Residue replacements in a nanobody designed against DivK

Target, the bacterial polar-differentiation response regulator DivK: MAMPARILLVEHNPYNLELLSTLLEKEGYLTLGVTTLEAFDQALANAPIIHLALVDIDGFDRGIWLRCEALHARGIPLLVIAPGTSLAGRGESYRYGARGVLIKPLVTREVVTAIASLLEGSA

Starting nanobody: QVQLQESGGGLVQAGGSLRLSCAASGSTISGNHNGWYRQAPGKEREFVAAILRSGNTYYADSVKGRFTISRDNAKNTVYLQMNSLKPEDTAVYYCAVLETYGPTREYWGQGTQVTVSS

Predicted complex (target, then binder):
């Protein structure tokens, strides 16, 4: 077993954060979670090793995109989770450096597959 | 405000065993991720073992089957049992705690020297 990849989870709903954390840890990832833009900024300032970020934009104001841009500038692969069929959310995601967009409702296999693909491509 | 104190290092003959301890204060270890890393002179710090918030454990290939990470939540302490030690295991061993939620701070101990003689 190698060192687990570290995934930053950005999710405003603490219940959903715990569900995602549990899911990804079962798949062998180390998860780190923030529920606010302030905590997101602090996580980035602490400069921990992060191999991928999974960012649920639902529930945040447009300030989320500045933080996504900061992830991109650091070379951290970014997956965005967006509500419904929001075409605006998809366009904004790629503008701010997302490498993929997952549309709610989430399908467990799609989340896991997308993460694995990006970690493999980045390594 | 987590503080980590490693202990249990020392000199041991090849084939021997040591048990490292990492006592934490200022936060609980059970809600966070815990790990052991090591650094030999002139080399980069490398991963040894981790025990996640979930209790799942992970090991570097070089120590798999010989080392065991565990924790005692009541004592707020993480352990590394090192068996079948080799001269190549000689290093300073560091305990680390990584907060699961919030600012996700990473805390490190001061390190404990392990020396394996041939």
């Amino acid at each position: 077993m190698a060192m687990p990849a570290r995934i930053l989870l950005v999710e405003h709903n603490p219940y959903n954060l715990e569900l995602l954390s549990t899911l990804l840890e079962k798949e062998g990832y180390l998860t780190l979670g923030v529920t606010t833009l302030e905590a997101f900024d602090q996580a980035l300032a602490n400069a921990p090793i992060i191999h991928l970020a999974l960012v649920d934009i639902d529930g945040f104001d447009r300030g989320i995109w500045l933080r996504c841009e900061a992830l991109h500038a650091r070379g951290i692969p970014l997956l965005v989770i967006a509500p419904g069929t929001s075409l605006a959310g998809r366009g904004e995601s790629y503008r701010y450096g997302a490498r993929g967009v997952l549309i709610k409702p989430l399908v467990t296999r799609e989340v896991v597959t997308a993460i694995a693909s990006l970690l493999e491509g980045s390594a | 405000q987590v503080q980590l104190q490693e202990s249990g290092g020392g000199l041991v003959q090849a084939g021997g065993s040591l048990r490292l301890s990492c006592a934490a204060s200022g936060s609980t270890i059970s809600g966070n991720h815990n790990g052991w890393y090591r650094q030999a002179p002139g080399k980069e710090r490398e991963f040894v073992a981790a025990i996640l918030r979930s209790g799942n454990t992970y090991y570097a290939d070089s120590v798999k089957g010989r080392f065991t990470i565990s924790r005692d939540n009541a004592k707020n302490t993480v352990y590394l049992q090192m068996n079948s030690l080799k001269p190549e295991d000689t290093a300073v061993y560091y305990c680390a705690v990584l907060e699961t939620y919030g600012p996700t701070r990473e805390y490190w101990g001061q390190g404990t020297q392990v020396t394996v003689s041939s």

Numbering is sequential along each chain and follows no antibody scheme. The site on DivK comprises strand residues Arg6 and Leu30 to Val34, a helical face bearing Leu17, Glu18, Ser21 and Glu25, another bearing Gln42 and Asn46, and nearby loops. The nanobody's CDR3 pairs its backbone with target Gly33, CDR1 and CDR2 meet over target Leu30, and framework residues reach target Met3 and Arg6.

Every structure and binding outcome here comes from computation, not measurement. Each step alters the baseline, meaning the best design so far.

1. Predicted affinity for the target after E99D is greatly reduced. Binder Glu99, in CDR3, only grazes target Leu32, yet the variant cannot be placed reliably on DivK. So marginal a contact does not explain the cost of shortening the side chain.

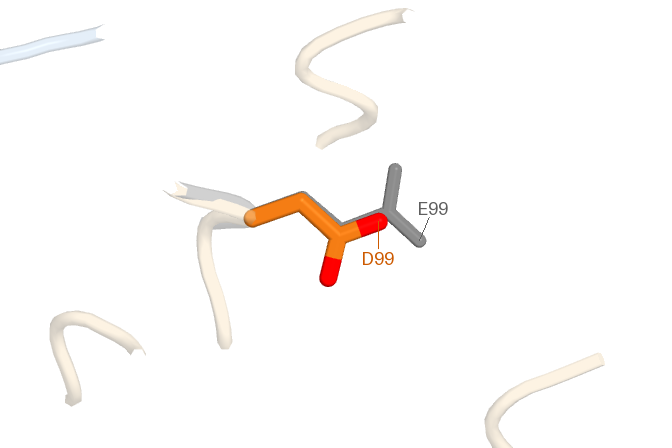
E99D, with the old side chain gray and the new one orange; target residues, blue in other close-ups, are too distant to draw. Only one of the repeated predictions is pictured each time, with dashes for its possible hydrogen bonds; the discussion ignores those that don't recur across predictions.

2. The R105A variant is judged far worse than the baseline in predicted binding. Arg105 of CDR3 merely brushes target Asn46, but alanine yields no dependable model of the complex. The arginine may help maintain the loop's shape.

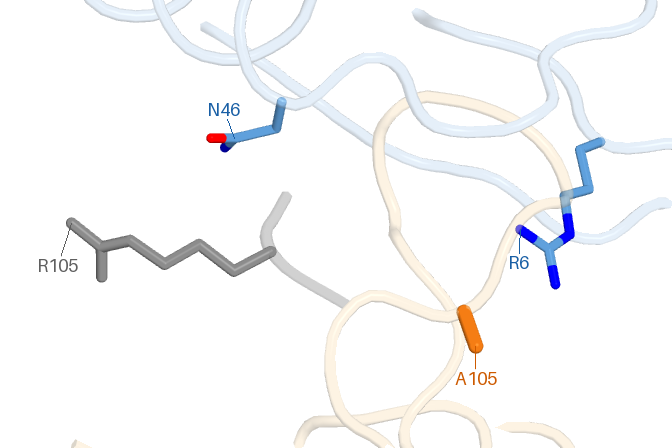
R105A laid onto the earlier design's pose, with target Arg6 and Asn46.

3. According to the structural model, Y101R increases binding. This CDR3 position still rests against target Leu17 and Gly33, while its hydrogen bond to target Glu18 becomes a salt bridge, the likely source of the gain. Binder Arg105 also settles against target Asn46, although binder Arg53 loses its salt bridge to target Glu25 and binder Gly102 its backbone bond to Gly33. The variant becomes the baseline.

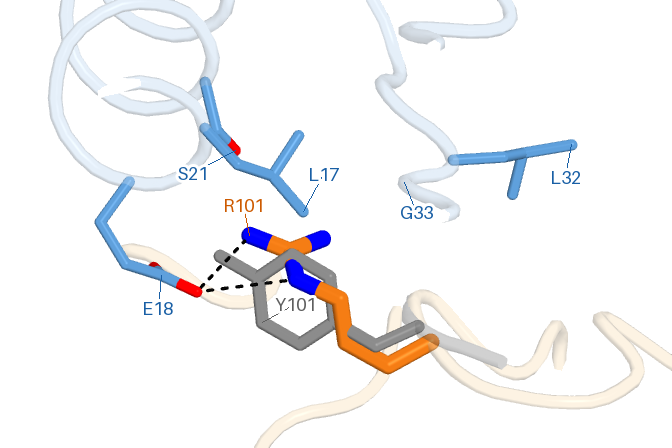
Y101R with target Leu17, Glu18, Ser21 and Gly33.

4. With L98F in place, the binder is predicted to underperform the baseline. Leu98 in CDR3 lies against target Arg6 and Leu32, whereas phenylalanine keeps only Arg6. The rigid ring probably fits less well, and added contacts from binder His33 and Arg53 to target Glu25 do not compensate.

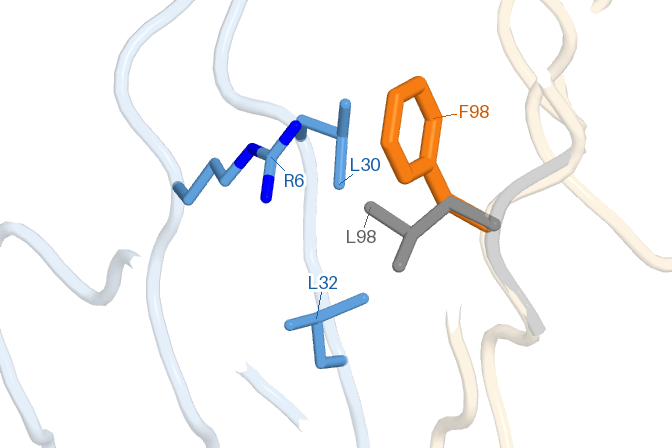
L98F with target Arg6, Leu30 and Leu32.

5. Computed affinity after R101H is greatly reduced. Histidine retains target Leu17 but gives up the Gly33 contact and the Glu18 salt bridge. Shorter and mostly neutral, it appears a poor substitute for arginine, even though binder Arg53 and Gly102 recover the bonds lost in step 3.

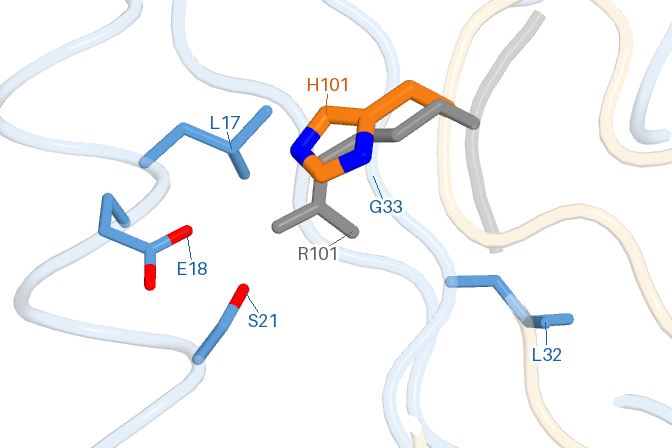
R101H with target Leu17, Glu18 and Gly33.

6. The P103G variant is judged about equivalent to the baseline in modelled binding and is not kept. Both residues hydrogen-bond to target Asn46 through the CDR3 backbone, an interaction that does not require the proline ring.

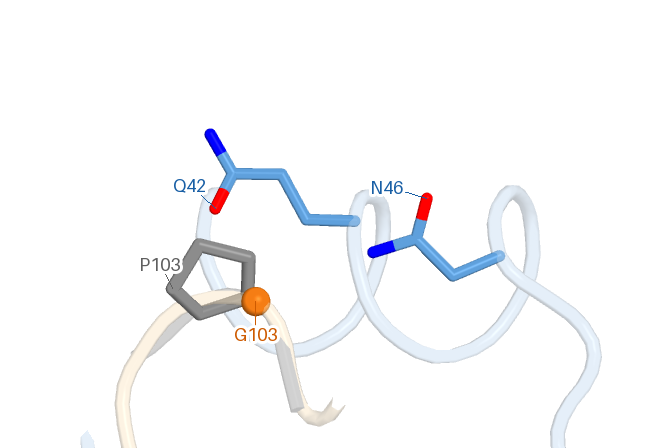
P103G with target Gln42 and Asn46.

7. According to the model, H33L sharply decreases binding. His33 in CDR1 covers target Leu30 and hydrogen-bonds to target Glu25 and the Thr31 backbone; with leucine, the binder's placement is uncertain. A purely hydrocarbon side chain cannot supply those bonds, which plausibly accounts for the loss.

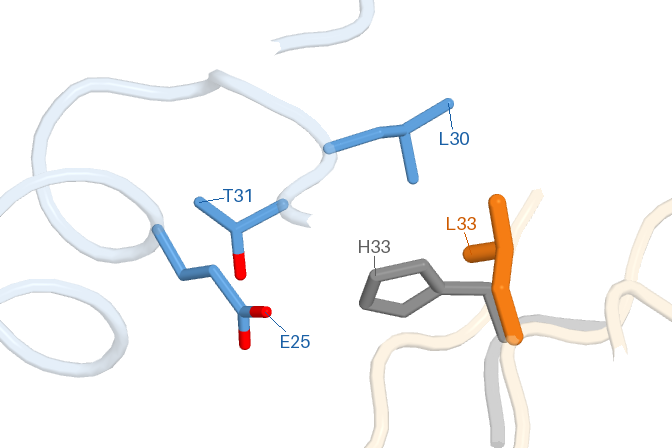
H33L laid onto the earlier design's pose, with target Glu25, Leu30 and Thr31.

8. With L52Y in place, the binder is expected to roughly match the baseline, which stands. Leu52 in CDR2 contacts target Glu25 and Leu30. Tyrosine adds target Pro4, Gly28 and Tyr29, including a hydrogen bond to the Gly28 backbone, while binder Phe47 leaves target Met3. The wider footprint brings no net benefit.

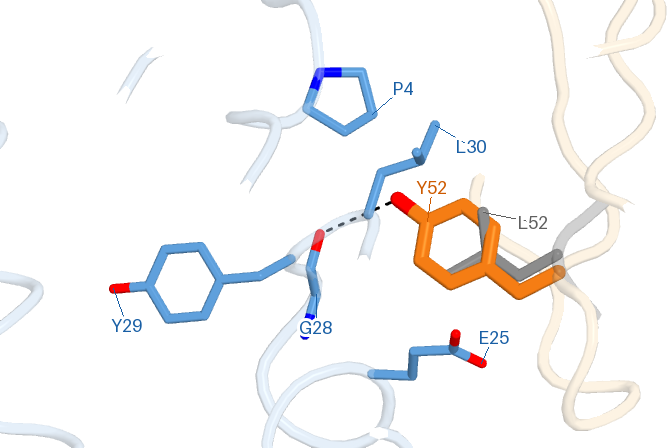
L52Y with target Pro4, Glu25, Gly28, Tyr29 and Leu30.

9. Predicted affinity after R101L is reduced. Leucine touches target Gly33 but loses Leu17 and the Glu18 salt bridge, and binder Arg105 parts from target Asn46. Binder Arg53 and Gly102 again regain their bonds, suggesting that these are worth less than the reach and charge of Arg101.

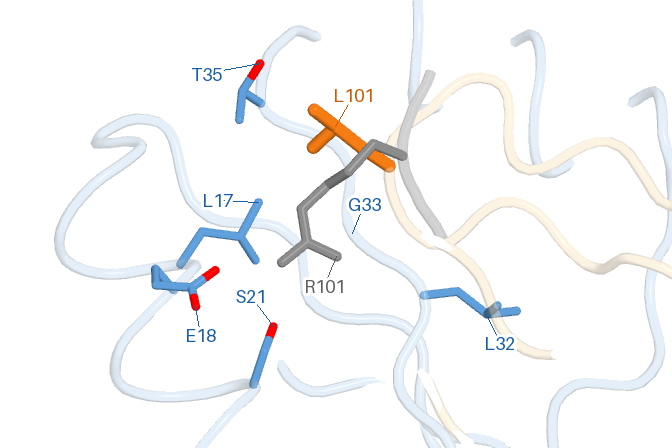
R101L with target Leu17, Glu18 and Gly33.

10. The P103L variant is judged comparable to the baseline in computed binding, so proline stays. The backbone bond to target Asn46 persists, leucine leans on target Gln42, and binder Asp61 gains a hydrogen bond to the backbone of target Met1. These additions make no clear difference.

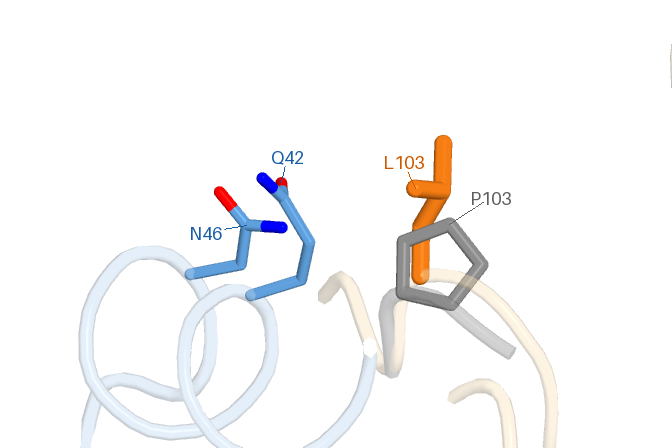
P103L with target Gln42 and Asn46.

11. According to the structural model, R101E greatly decreases binding. No trustworthy arrangement of the complex emerges. The replacement puts a negative charge where arginine pairs with target Glu18, so repulsion between the two acids is a likely cause.

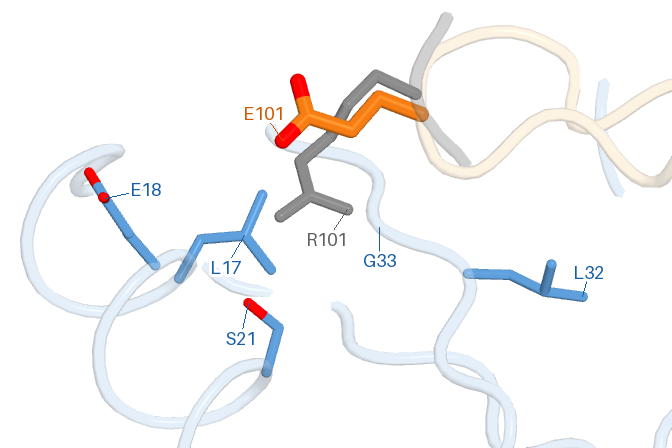
R101E with target Leu17, Glu18 and Ser21.

12. With L52I in place, the binder is predicted to outperform the baseline, and the replacement is carried forward. Isoleucine contacts target Glu25 and Leu30, as leucine does. Binder Arg53 now lies against Glu25 and restores that salt bridge, and binder Gly102 bonds again to target Gly33. Branching nearer the backbone may position the neighbouring arginine more favorably.

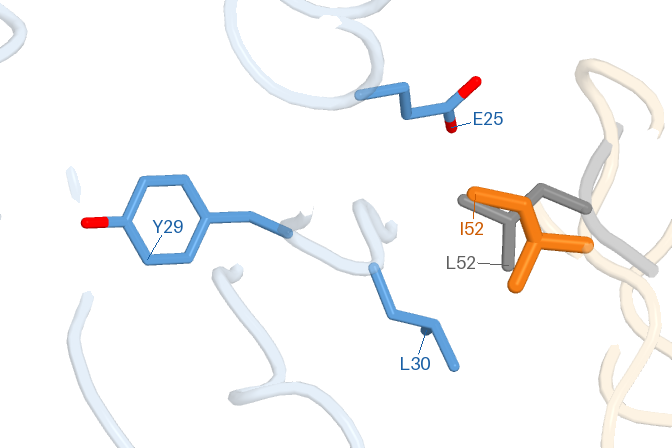
L52I with target Glu25, Tyr29 and Leu30.

13. Modelled affinity after P103D is essentially unchanged, and the baseline stands. Aspartate keeps the backbone bond to target Asn46 but lacks the contact that proline now makes with target Gln42. Binder Arg105 gains a hydrogen bond to Asn46 while binder Gly102 loses its bond to target Gly33, perhaps an even trade.

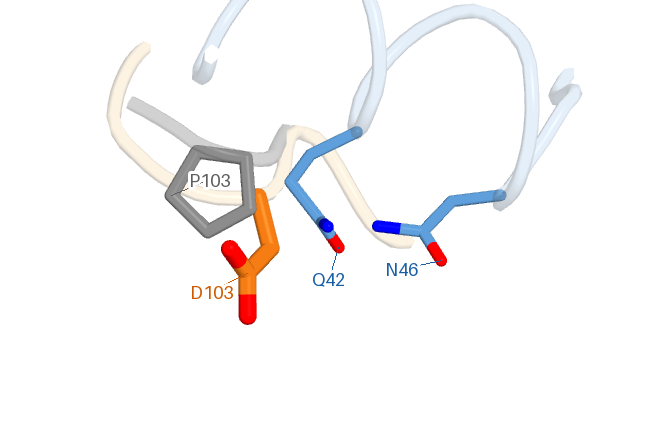
P103D with target Gln42 and Asn46.

14. The Y58W variant is judged worse than the baseline in predicted binding. Tyr58 in CDR2 sits on target Pro4 and Gly28. Tryptophan keeps both and reaches target Glu27, but the bond from binder Gly102 to target Gly33 disappears. The larger ring may shift how the nanobody sits.

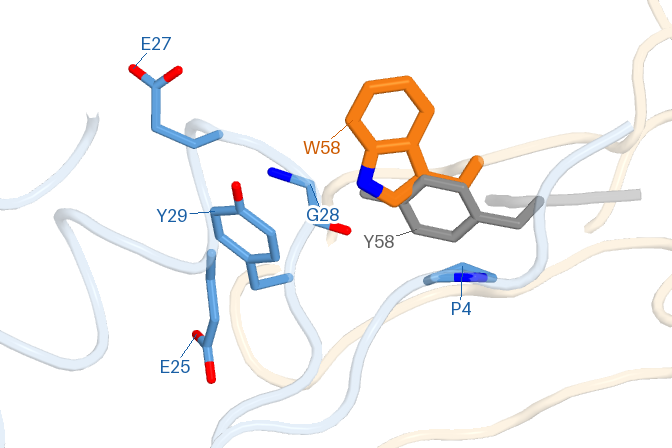
Y58W with target Pro4, Glu27 and Gly28.

15. According to the model, L98T decreases binding. Packing against target Arg6 and Leu32 gives way to a hydrogen bond with Arg6, and binder Arg101 loses a hydrogen bond it makes to target Ser21 in the baseline. Together with L98F, this suggests a preference for a medium-sized aliphatic side chain.

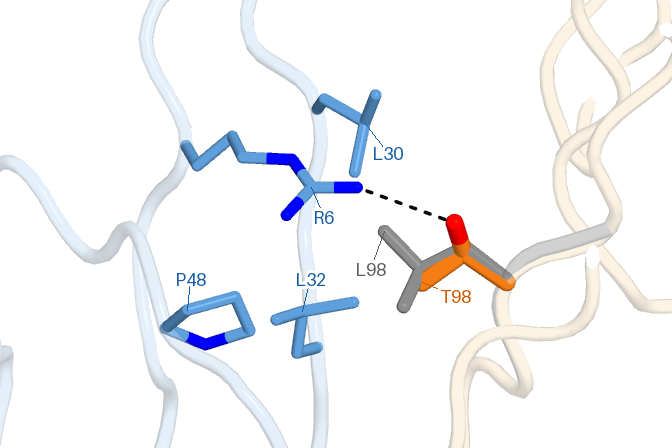
L98T with target Arg6, Leu30 and Leu32.

16. With T104G in place, the binder is predicted to perform about as well as the baseline, which is retained. Both residues only skim the target, near Leu32 and Asn46. Binder Leu98 loses its Leu32 contact without evident cost, so that contact alone is unlikely to explain steps 4 and 15.

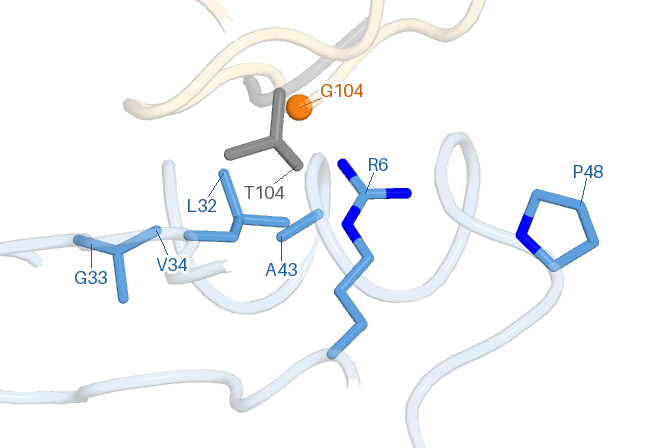
T104G with target Arg6, Leu32, Gly33 and Ala43.

17. Predicted affinity after T100A is greatly improved, and the variant becomes the baseline. Either residue pairs its backbone with target Gly33. Elsewhere, binder Tyr37 regains a hydrogen bond to target Arg6, and the backbone of binder Ser54 gains one to target Glu25. A smaller side chain may let the nanobody seat better, although the local contacts do not explain so large a gain.

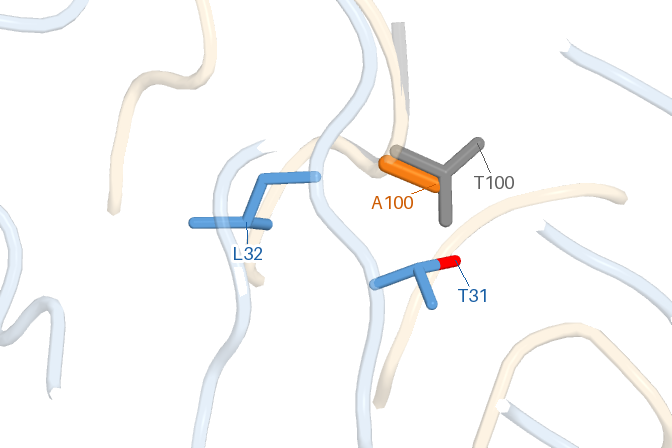
T100A with target Thr31 and Leu32.

18. The I52M variant is judged worse than the baseline in computed binding. Methionine keeps target Glu25 and Leu30 and adds Pro4 and Tyr29; binder Phe47 also reaches Pro4, and binder Ser54 adds a hydrogen bond to Glu25. These contacts do not account for the decline, which may reflect the cost of ordering a flexible side chain.

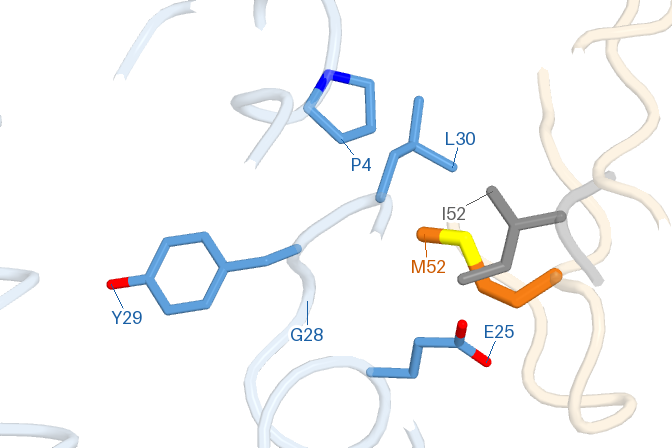
I52M with target Pro4, Glu25, Tyr29 and Leu30.

The best design is L52I+T100A+Y101R. It is predicted to bind far better than the starting nanobody, and its interface is modelled with confidence.

Final sequence: QVQLQESGGGLVQAGGSLRLSCAASGSTISGNHNGWYRQAPGKEREFVAAIIRSGNTYYADSVKGRFTISRDNAKNTVYLQMNSLKPEDTAVYYCAVLEARGPTREYWGQGTQVTVSS

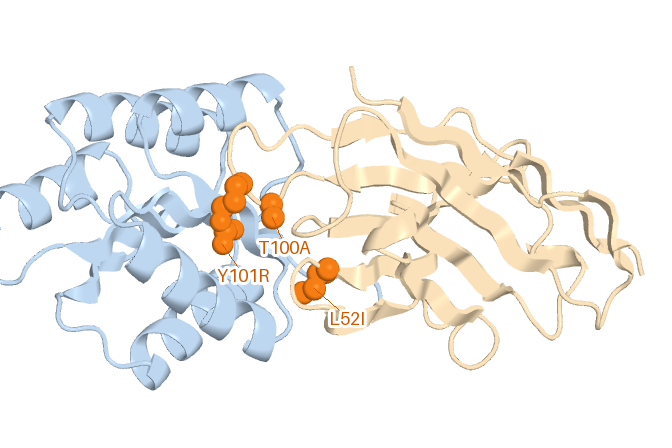
The final complex, with DivK pale blue, the nanobody pale orange and the side chains of L52I+T100A+Y101R as orange spheres.

The predictions favor a CDR3 that pairs its backbone with target Gly33, with a small alanine at binder position 100 and a long, positive arginine at 101 to reach target Leu17, Glu18 and Ser21. Leucine suits binder position 98, beside target Arg6, which binder Tyr37 and Glu106 also engage. Around target Leu30 and Glu25, the favored binder residues are a hydrogen-bonding His33 and a compact, branched Ile52. Binder Arg53, never replaced, bridges target Glu18 and Glu25, while binder Tyr58 covers target Pro4 and Gly28.

Binder positions 103 and 104 tolerate the replacements tried. The predictions disfavor neutral or acidic residues at 101, leucine at 33, phenylalanine or threonine at 98, and shortening Glu99 or Arg105 despite their sparse contacts. They give no reward for enlarging the footprint at 52 or 58, where touching more of DivK leaves predicted binding similar or weaker.